# Designing a minibinder for flavin reductase

The target is flavin reductase from Betaproteobacteria.

Target sequence: MTQATVDESKAFRHALGVFPTGVTVITTRDADTGRAVGLTVSSFNSVSLQPRLVLWSIARTSPNLAQFAVGKRHVIHVLSQDQGELARRFANPKLDKFEGVALSDNPQDAPPVLEGVAAHFECETESLLEGGDHWIVLSRVHHYQTHNQRPLLFWSGQLTAVGSA

Starting binder sequence: SYNKKHDELYAKVDKLLNDFDKGKVSKEELIKEFNYYISKMQKVRDDFKKEANEIYKKKGDFGSDGEAEFLLFQYTTAIDTFEVKFAERLQ

Predicted structure:
Amino acid sequence: MTQATVDESKAFRHALGVFPTGVTVITTRDADTGRAVGLTVSSFNSVSLQPRLVLWSIARTSPNLAQFAVGKRHVIHVLSQDQGELARRFANPKLDKFEGVALSDNPQDAPPVLEGVAAHFECETESLLEGGDHWIVLSRVHHYQTHNQRPLLFWSGQLTAVGSA
Amino acid sequence: SYNKKHDELYAKVDKLLNDFDKGKVSKEELIKEFNYYISKMQKVRDDFKKEANEIYKKKGDFGSDGEAEFLLFQYTTAIDTFEVKFAERLQ
Repeated sequence: MTQATVDESKAFRHALGVFPTGVTVITTRDADTGRAVGLTVSSFNSVSLQPRLVLWSIARTSPNLAQFAVGKRHVIHVLSQDQGELARRFANPKLDKFEGVALSDNPQDAPPVLEGVAAHFECETESLLEGGDHWIVLSRVHHYQTHNQRPLLFWSGQLTAVGSA
Repeated sequence: SYNKKHDELYAKVDKLLNDFDKGKVSKEELIKEFNYYISKMQKVRDDFKKEANEIYKKKGDFGSDGEAEFLLFQYTTAIDTFEVKFAERLQ
């Protein structure tokens, strides 16, 4: 058997990919400039119903950490199955991420709300927890809305849809 | 773009593995073609990683590790999954 040539880091990344997730885009604003900020995250999960808490994680080296300090507002968007390109857009540092992106009308100082998503959660950071090379963001949910859209899935490195797997 | 190149290479490797399973390509051809395409997928990932790191260094605030991290994870997971699948077929 030639399986022995696959190193352990590749095996772990493969194993992580076996667990299917949704895909989220998380938006906020830079407190100093008012500039819209957004990033694609696949680590979103539920935590608590009372109070309403969810979690996600962000790299310790992220320049966006300050935007998610305790008390800062953000919106978590569960992307719909047709939003694979949007997921990739918010994961590309070369792009002006929000150029051409359909946004809901909302207050100028509020985090942008993306159109066409399967659900969104309007959040405030409750706490930051250490998770090795990441911070775990525990988010309190003030408001949420679901839409009649099938979700985007991420599985084994593939962006896909429910029923196509 | 990196995504376009990645998707094209992904489709070629996926087809190659499927064709091997159907008896349409030899083991020798599988090894040659897999190594060729996987090295190109690795180059796409590595070039993206390098460019993302350069942007992060120069701008700090907007070279989002979270953004780069998701695409890097996507590219790397696809490559690693294909390498596992390839190794299984060499048994």

Every structure and binding effect described here is a computer prediction, not a measurement.

## The binder's loop and third helix

Problem 1: Does E67D strengthen the binder's predicted binding to the target?

Solution: Yes, it does. In the binder's loop, E67 forms a salt bridge with target K97. The shorter D67 instead rests against target L39 and P63 and hydrogen-bonds to target S62 and N64. Holding the charge nearer the backbone probably suits this polar niche. This design becomes the running best.

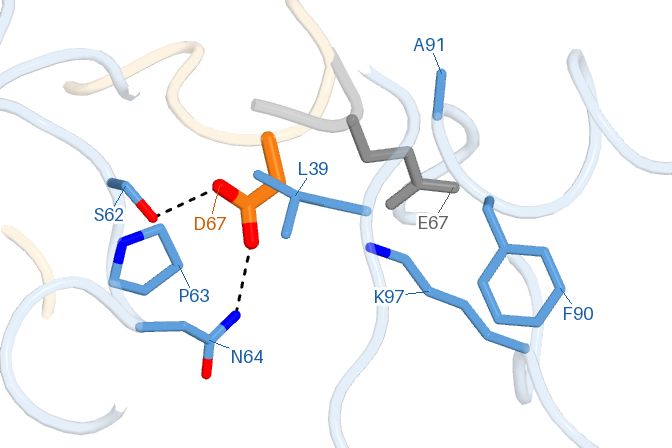
E67D, with the old side chain in gray, the new one in orange and target residues, including L39, S62, N64 and K97, in blue. Dashes in these pictures mark polar contacts in a single prediction; the description keeps to bonds found in a majority of the models.

Problem 2: True or false: A52L, F70Y and D80Q together weaken predicted binding.

Solution: True, and greatly, so they are dropped. In the running best, binder A52 grazes target P93, D80 pairs with target R13, and F70 sits among target V23, T40, S42, A91, F154 and L159. That largely nonpolar pocket may not accommodate tyrosine's hydroxyl, but the new complex cannot be modelled reliably enough to tell.

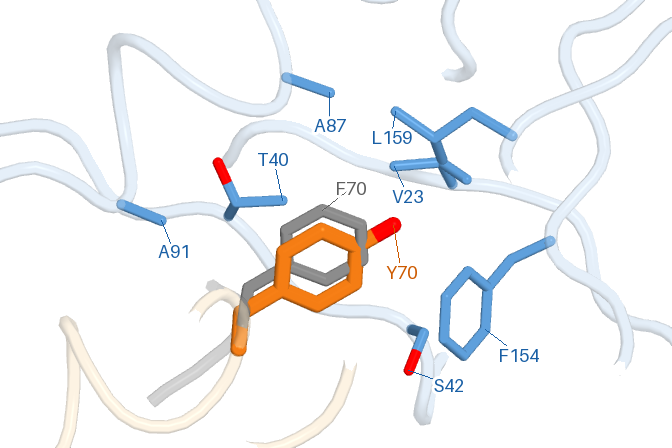
F70Y, with target V23, T40, A91, F154 and L159.

Problem 3: With F70I, T76F and E83I, is modelled binding tightened or loosened?

Solution: Much loosened, and the running best stands. Binder I70 no longer reaches target V23, A91 or L159, suggesting that it underfills the pocket. Further along the third helix, F76 lies against target R13 as threonine did, while I83 gives up the salt bridge to target K10. Either loss could contribute.

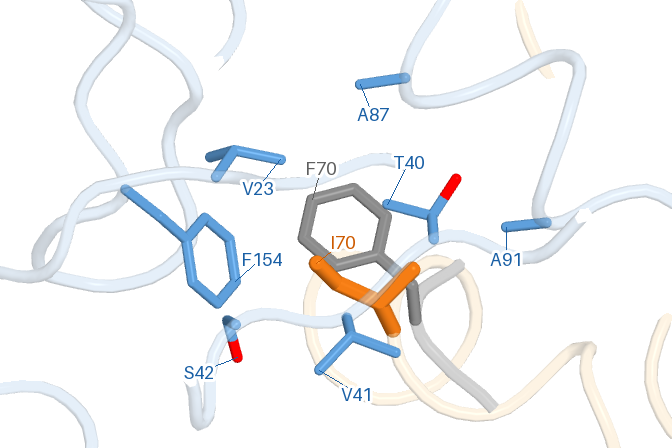
F70I, with target V23, T40, S42, A91 and F154.

Problem 4: Which direction does predicted affinity move with F62I, A68F and F73A?

Solution: Upward, and all three are carried forward. In the loop, I62 brushes target L95 and D96, where F62 had no steady partner, and F68 meets target P93 with a larger surface than alanine offered. Binder Y56 and S64 gain hydrogen bonds to the backbone of target T61 and P93, respectively. A better-seated loop may outweigh the loss of F73's packing on target R13 and F154, though no single substitution can take the credit.

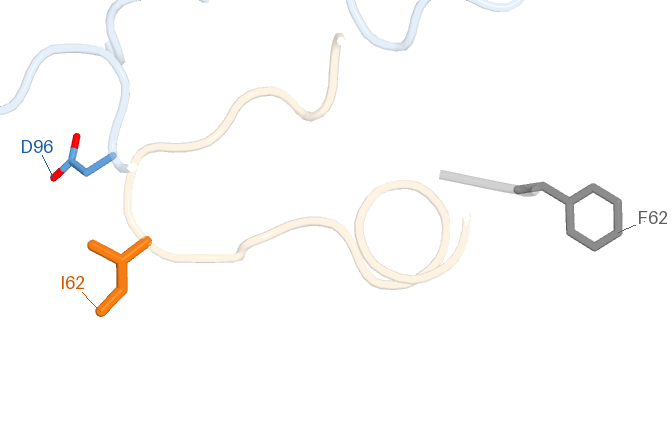
F62I near target D96, with the old binder laid onto the new pose.

Problem 5: Do K5E, D67E and F68A strengthen predicted binding?

Solution: No, it gets weaker, and they are discarded. Binder position 5 has no steady target contact either way. E67 regains the salt bridge to target K97 but leaves target L39 and S62, while A68 only skims target A91 and P93. The hydrogen bonds from binder Y56 and S64 also vanish, so undoing these earlier changes seems to unseat the loop.

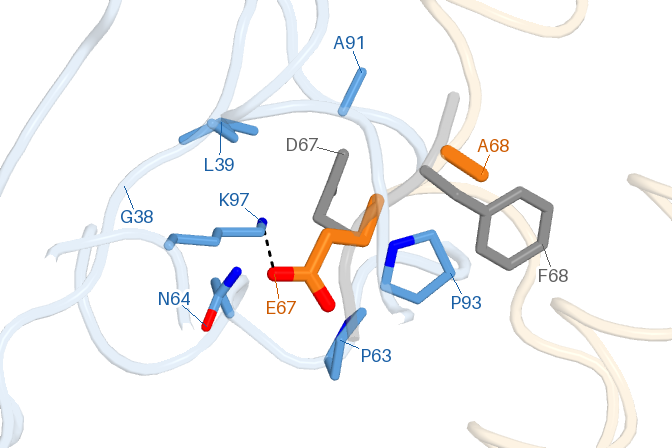
D67E and F68A, with target L39, A91, P93 and K97.

Problem 6: True or false: F68L, T77S and A87E make a weaker binder in the model.

Solution: True, far weaker, so none is kept. Binder L68 makes only glancing contact with target A91 and P93. S77, lacking threonine's methyl group, leaves target R13 and hardly meets S156 and G157. E87 loses alanine's faint contact with target V6. The binder shifts position, perhaps because both loop and helix have less support.

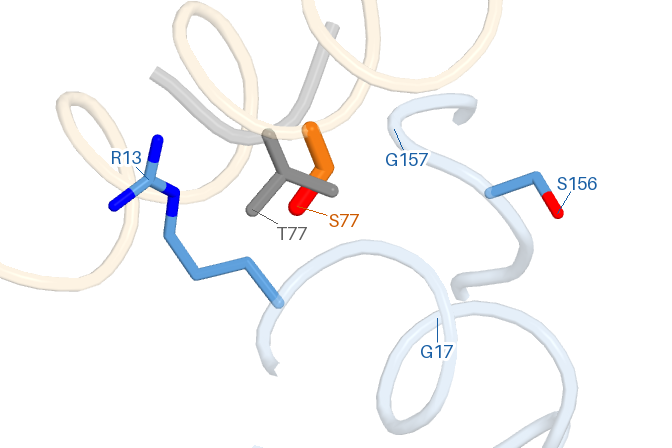
T77S, with target R13, S156 and G157.

Problem 7: With I62H, F70S and T76E, is predicted binding tightened or loosened?

Solution: Sharply loosened, leaving the running best unchanged. Binder E76 adds a salt bridge to target R13, but H62 has no steady partner and S70 retains only target T40. A small polar side chain leaves the pocket mostly empty, which probably costs more than the new charge pair repays.

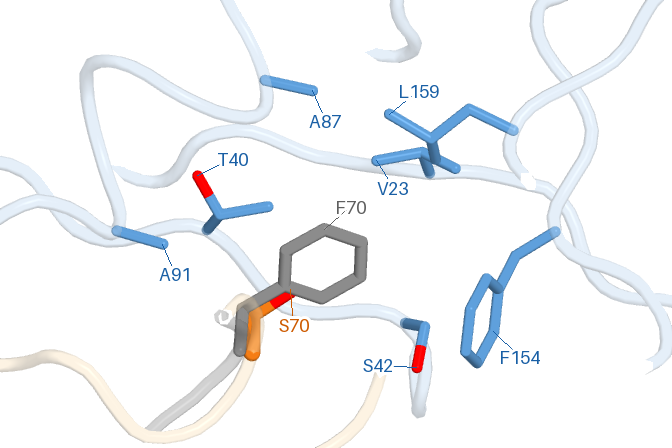
F70S, with target V23, T40, A91, F154 and L159.

Problem 8: Which way does computed affinity move with Y10W, D65W and F70Y?

Solution: Far downward, and the set is dropped. Y10, in the binder's first helix, normally rests on target Q158. Binder D65 hydrogen-bonds to target N64 and the G38 backbone and pairs with K97, a charged role tryptophan cannot fill. As in step 2, a design containing Y70 yields no dependable pose, but again tyrosine is not tested alone.

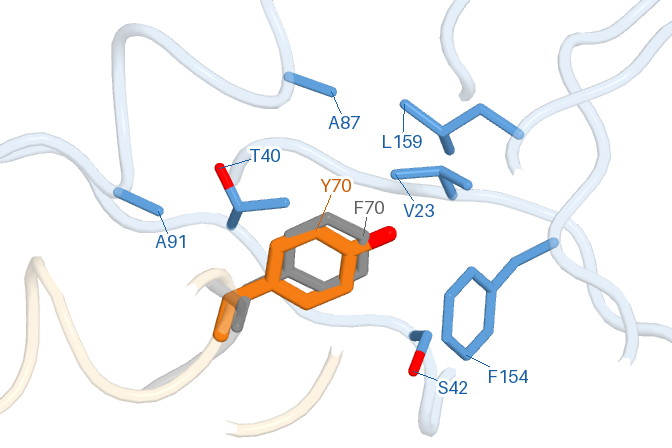
F70Y, with target V23, T40, S42 and F154.

Problem 9: Do K5I, D67Y and L71M strengthen modelled binding?

Solution: No, it gets much weaker, so the running best stays. Binder I5 has no steady contact, and M71 keeps leucine's partners, target R88, A91 and N92. Y67 lies against target P63 and K97 without aspartate's hydrogen bonds, and the binder shifts. The bulky ring is the likeliest cause.

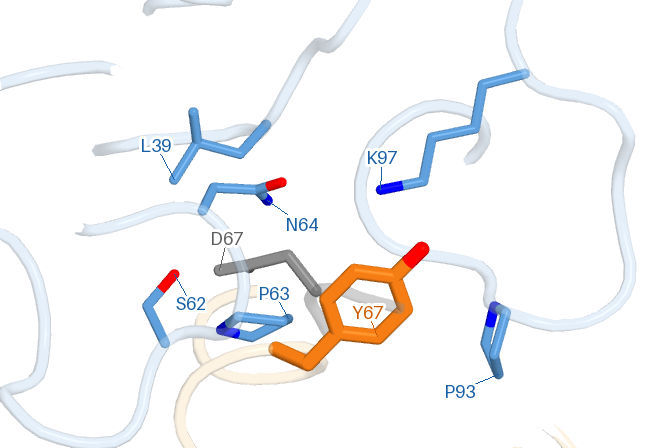
D67Y, with target L39, S62, P63 and K97.

Problem 10: True or false: S64R, D67E and Q74E weaken predicted binding.

Solution: True, and they are not retained. Binder R64 moves from target P93 to P63, and E67 again trades target L39 and S62 for a salt bridge with K97. E74 pairs with target R88 but loses glutamine's hydrogen bond to the target G157 backbone. Binder D65 also leaves target V37 and G38. The added salt bridges apparently cannot make up for these losses.

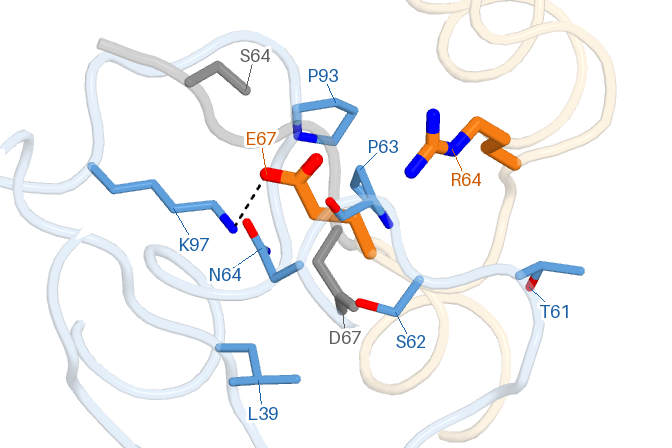
D67E and S64R, with target S62, P63, P93 and K97.

## The binder's second helix and its surroundings

Problem 11: With Q42R, A52Q and Y56W, is predicted binding tightened or loosened?

Solution: Greatly loosened, so all three are discarded. Binder R42 brings a positive charge near the positive target K10. W56 still touches target P63 but lacks tyrosine's hydrogen bond to the target T61 backbone. Q52 presses on target P93 while binder F48 and I55 lose it, suggesting that the larger side chain crowds out its neighbours.

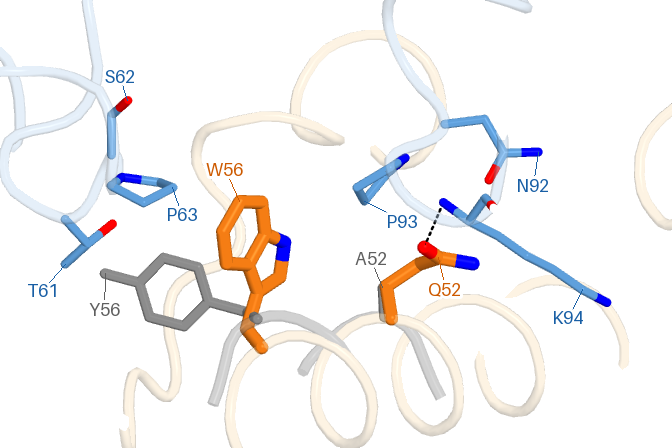
Y56W and A52Q, with target T61, P63 and P93.

Problem 12: Where does expected affinity go with I55V, E69K and V84S?

Solution: Steeply downward, and the running best remains. Binder I55 ordinarily covers target P93 and K94, E69 hydrogen-bonds to target H134, and V84 lies against target V6 and H14. The substitutions trim nonpolar surface and reverse a charge, but without a trustworthy pose the cause remains open.

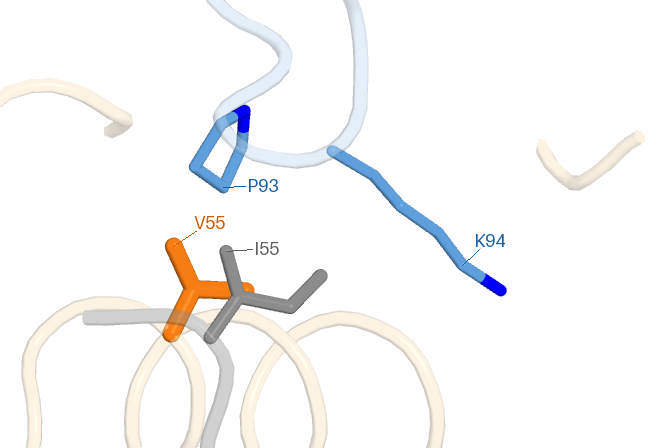
I55V, with target P93 and K94.

Problem 13: Does E51D strengthen predicted binding?

Solution: No, it weakens it, and glutamate stays. Binder E51 lies along target K94 and forms a salt bridge with it, whereas D51 scarcely reaches it. The charge is unchanged, so length probably decides this step. The shortening that helps at position 67 hurts here.

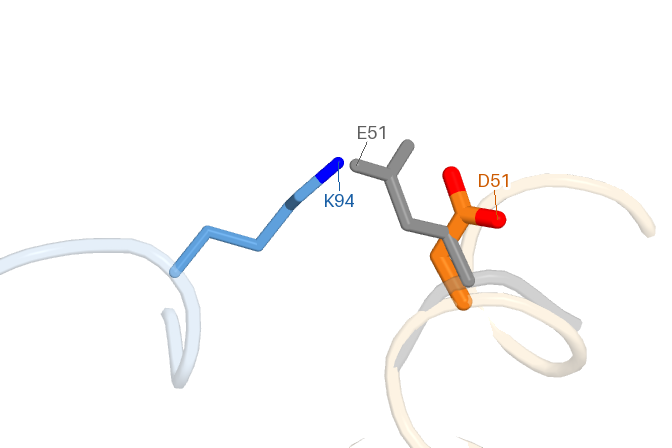
E51D, with target K94.

## The loop and the helical face beside it

Problem 14: True or false: G63E, D65P and V84E make a weaker binder in the model.

Solution: True, much weaker, and none carries forward. Binder E63 loses glycine's light contact with target L95, D96 and K97, and E84 only grazes target H14. P65 forfeits aspartate's hydrogen bonds and salt bridge, merely brushing target A59 and T61. Removing a flexible glycine and adding a rigid proline may reshape the loop, consistent with the binder's shifted position.

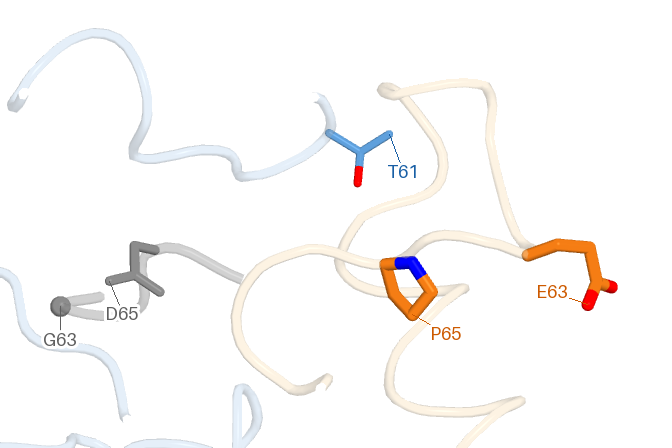
D65P and G63E near target T61, with the old binder laid onto the new pose.

Problem 15: With E51K, D80S and E83D, is computed binding tightened or loosened?

Solution: Severely loosened, so the running best holds. Binder K51 still touches target K94 but now carries the same charge. S80 loses the salt bridge to target R13, although D83 preserves the one to target K10. The binder shifts, plausibly because it no longer complements the target's positive charges as well.

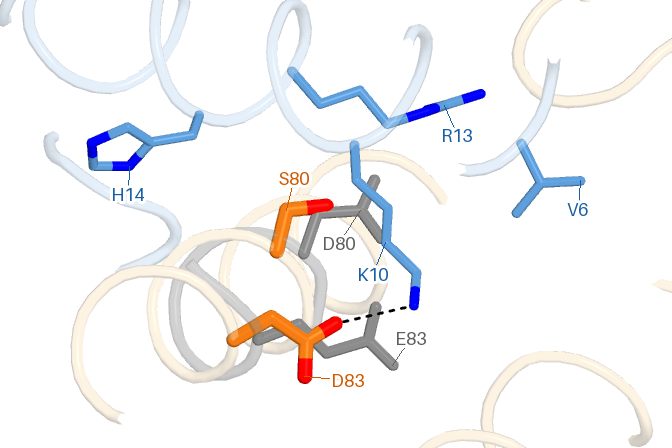
D80S and E83D, with target K10, R13 and H14.

Problem 16: Which direction does predicted affinity move with D67Y alone?

Solution: Far downward, and aspartate stays. Binder Y67 touches target L39 but loses the hydrogen bonds to target S62 and K97. Binder Y56 and S64 lose their hydrogen bonds too, suggesting that the ring disturbs the whole region. This substitution alone could account for the decline in step 9.

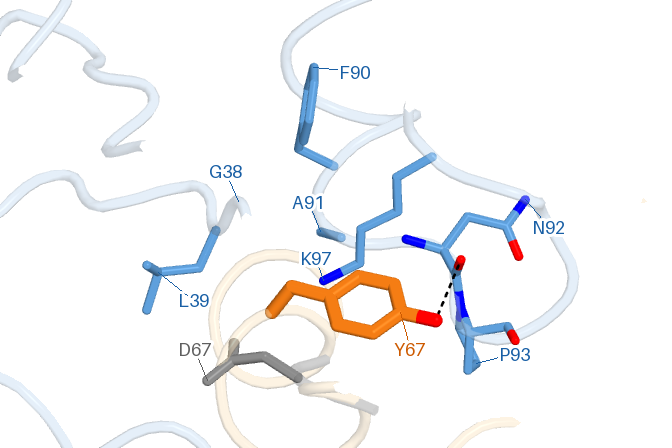
D67Y, with target G38, L39, P93 and K97.

Problem 17: Do K5E, Q42N and A73L strengthen predicted binding?

Solution: Yes, and this becomes the running best. Binder L73 restores nonpolar contact with target F154, lost in step 4. E5 has no steady partner, and N42 gives up a faint contact with target K10. Leucine is the most plausible contributor, although its effect is not isolated.

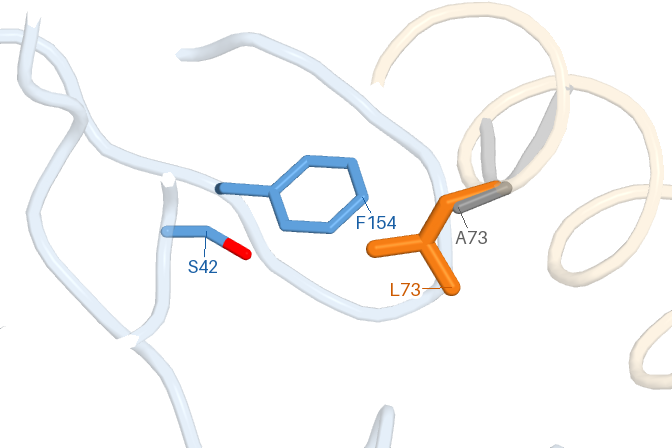
A73L, with target S42 and F154.

## The whole interface

The design from step 17 is the best overall, with far stronger predicted binding than the start and a confidently modelled interface. It carries K5E, Q42N, F62I, E67D, A68F and F73L.

Final binder sequence: SYNKEHDELYAKVDKLLNDFDKGKVSKEELIKEFNYYISKMNKVRDDFKKEANEIYKKKGDIGSDGDFEFLLLQYTTAIDTFEVKFAERLQ

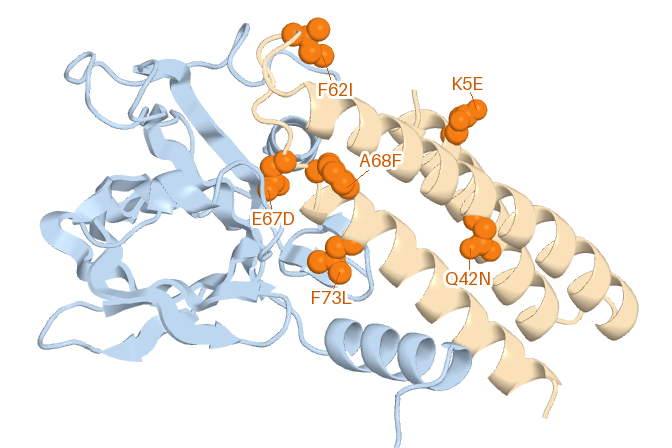
The final complex, with the target in pale blue, the binder in pale orange and side chains that differ from the start as orange spheres.

The predictions favor phenylalanine at binder position 70, filling the pocket around target A91, F154 and L159, with leucines at 71 and 73 alongside. Every design with tyrosine, isoleucine or serine at 70 fares far worse, though always with other substitutions present.

In the binder's loop, they favor a short aspartate at 67 over glutamate or tyrosine, and the best design keeps D65 beside target G38 and K97. Binder F48, I55 and F68 give target P93 nonpolar cover, while Y56, S64 and Q74 hydrogen-bond to the target's backbone.

Around the edges, they favor acidic side chains long enough to reach their partners: binder E51 for target K94, D80 for R13 and E83 for K10, with D7 also paired to R88. They disfavor positive charges facing the target's lysines, bulky or rigid replacements at binder positions 65 and 67, and salt bridges gained at the cost of close packing and hydrogen bonds.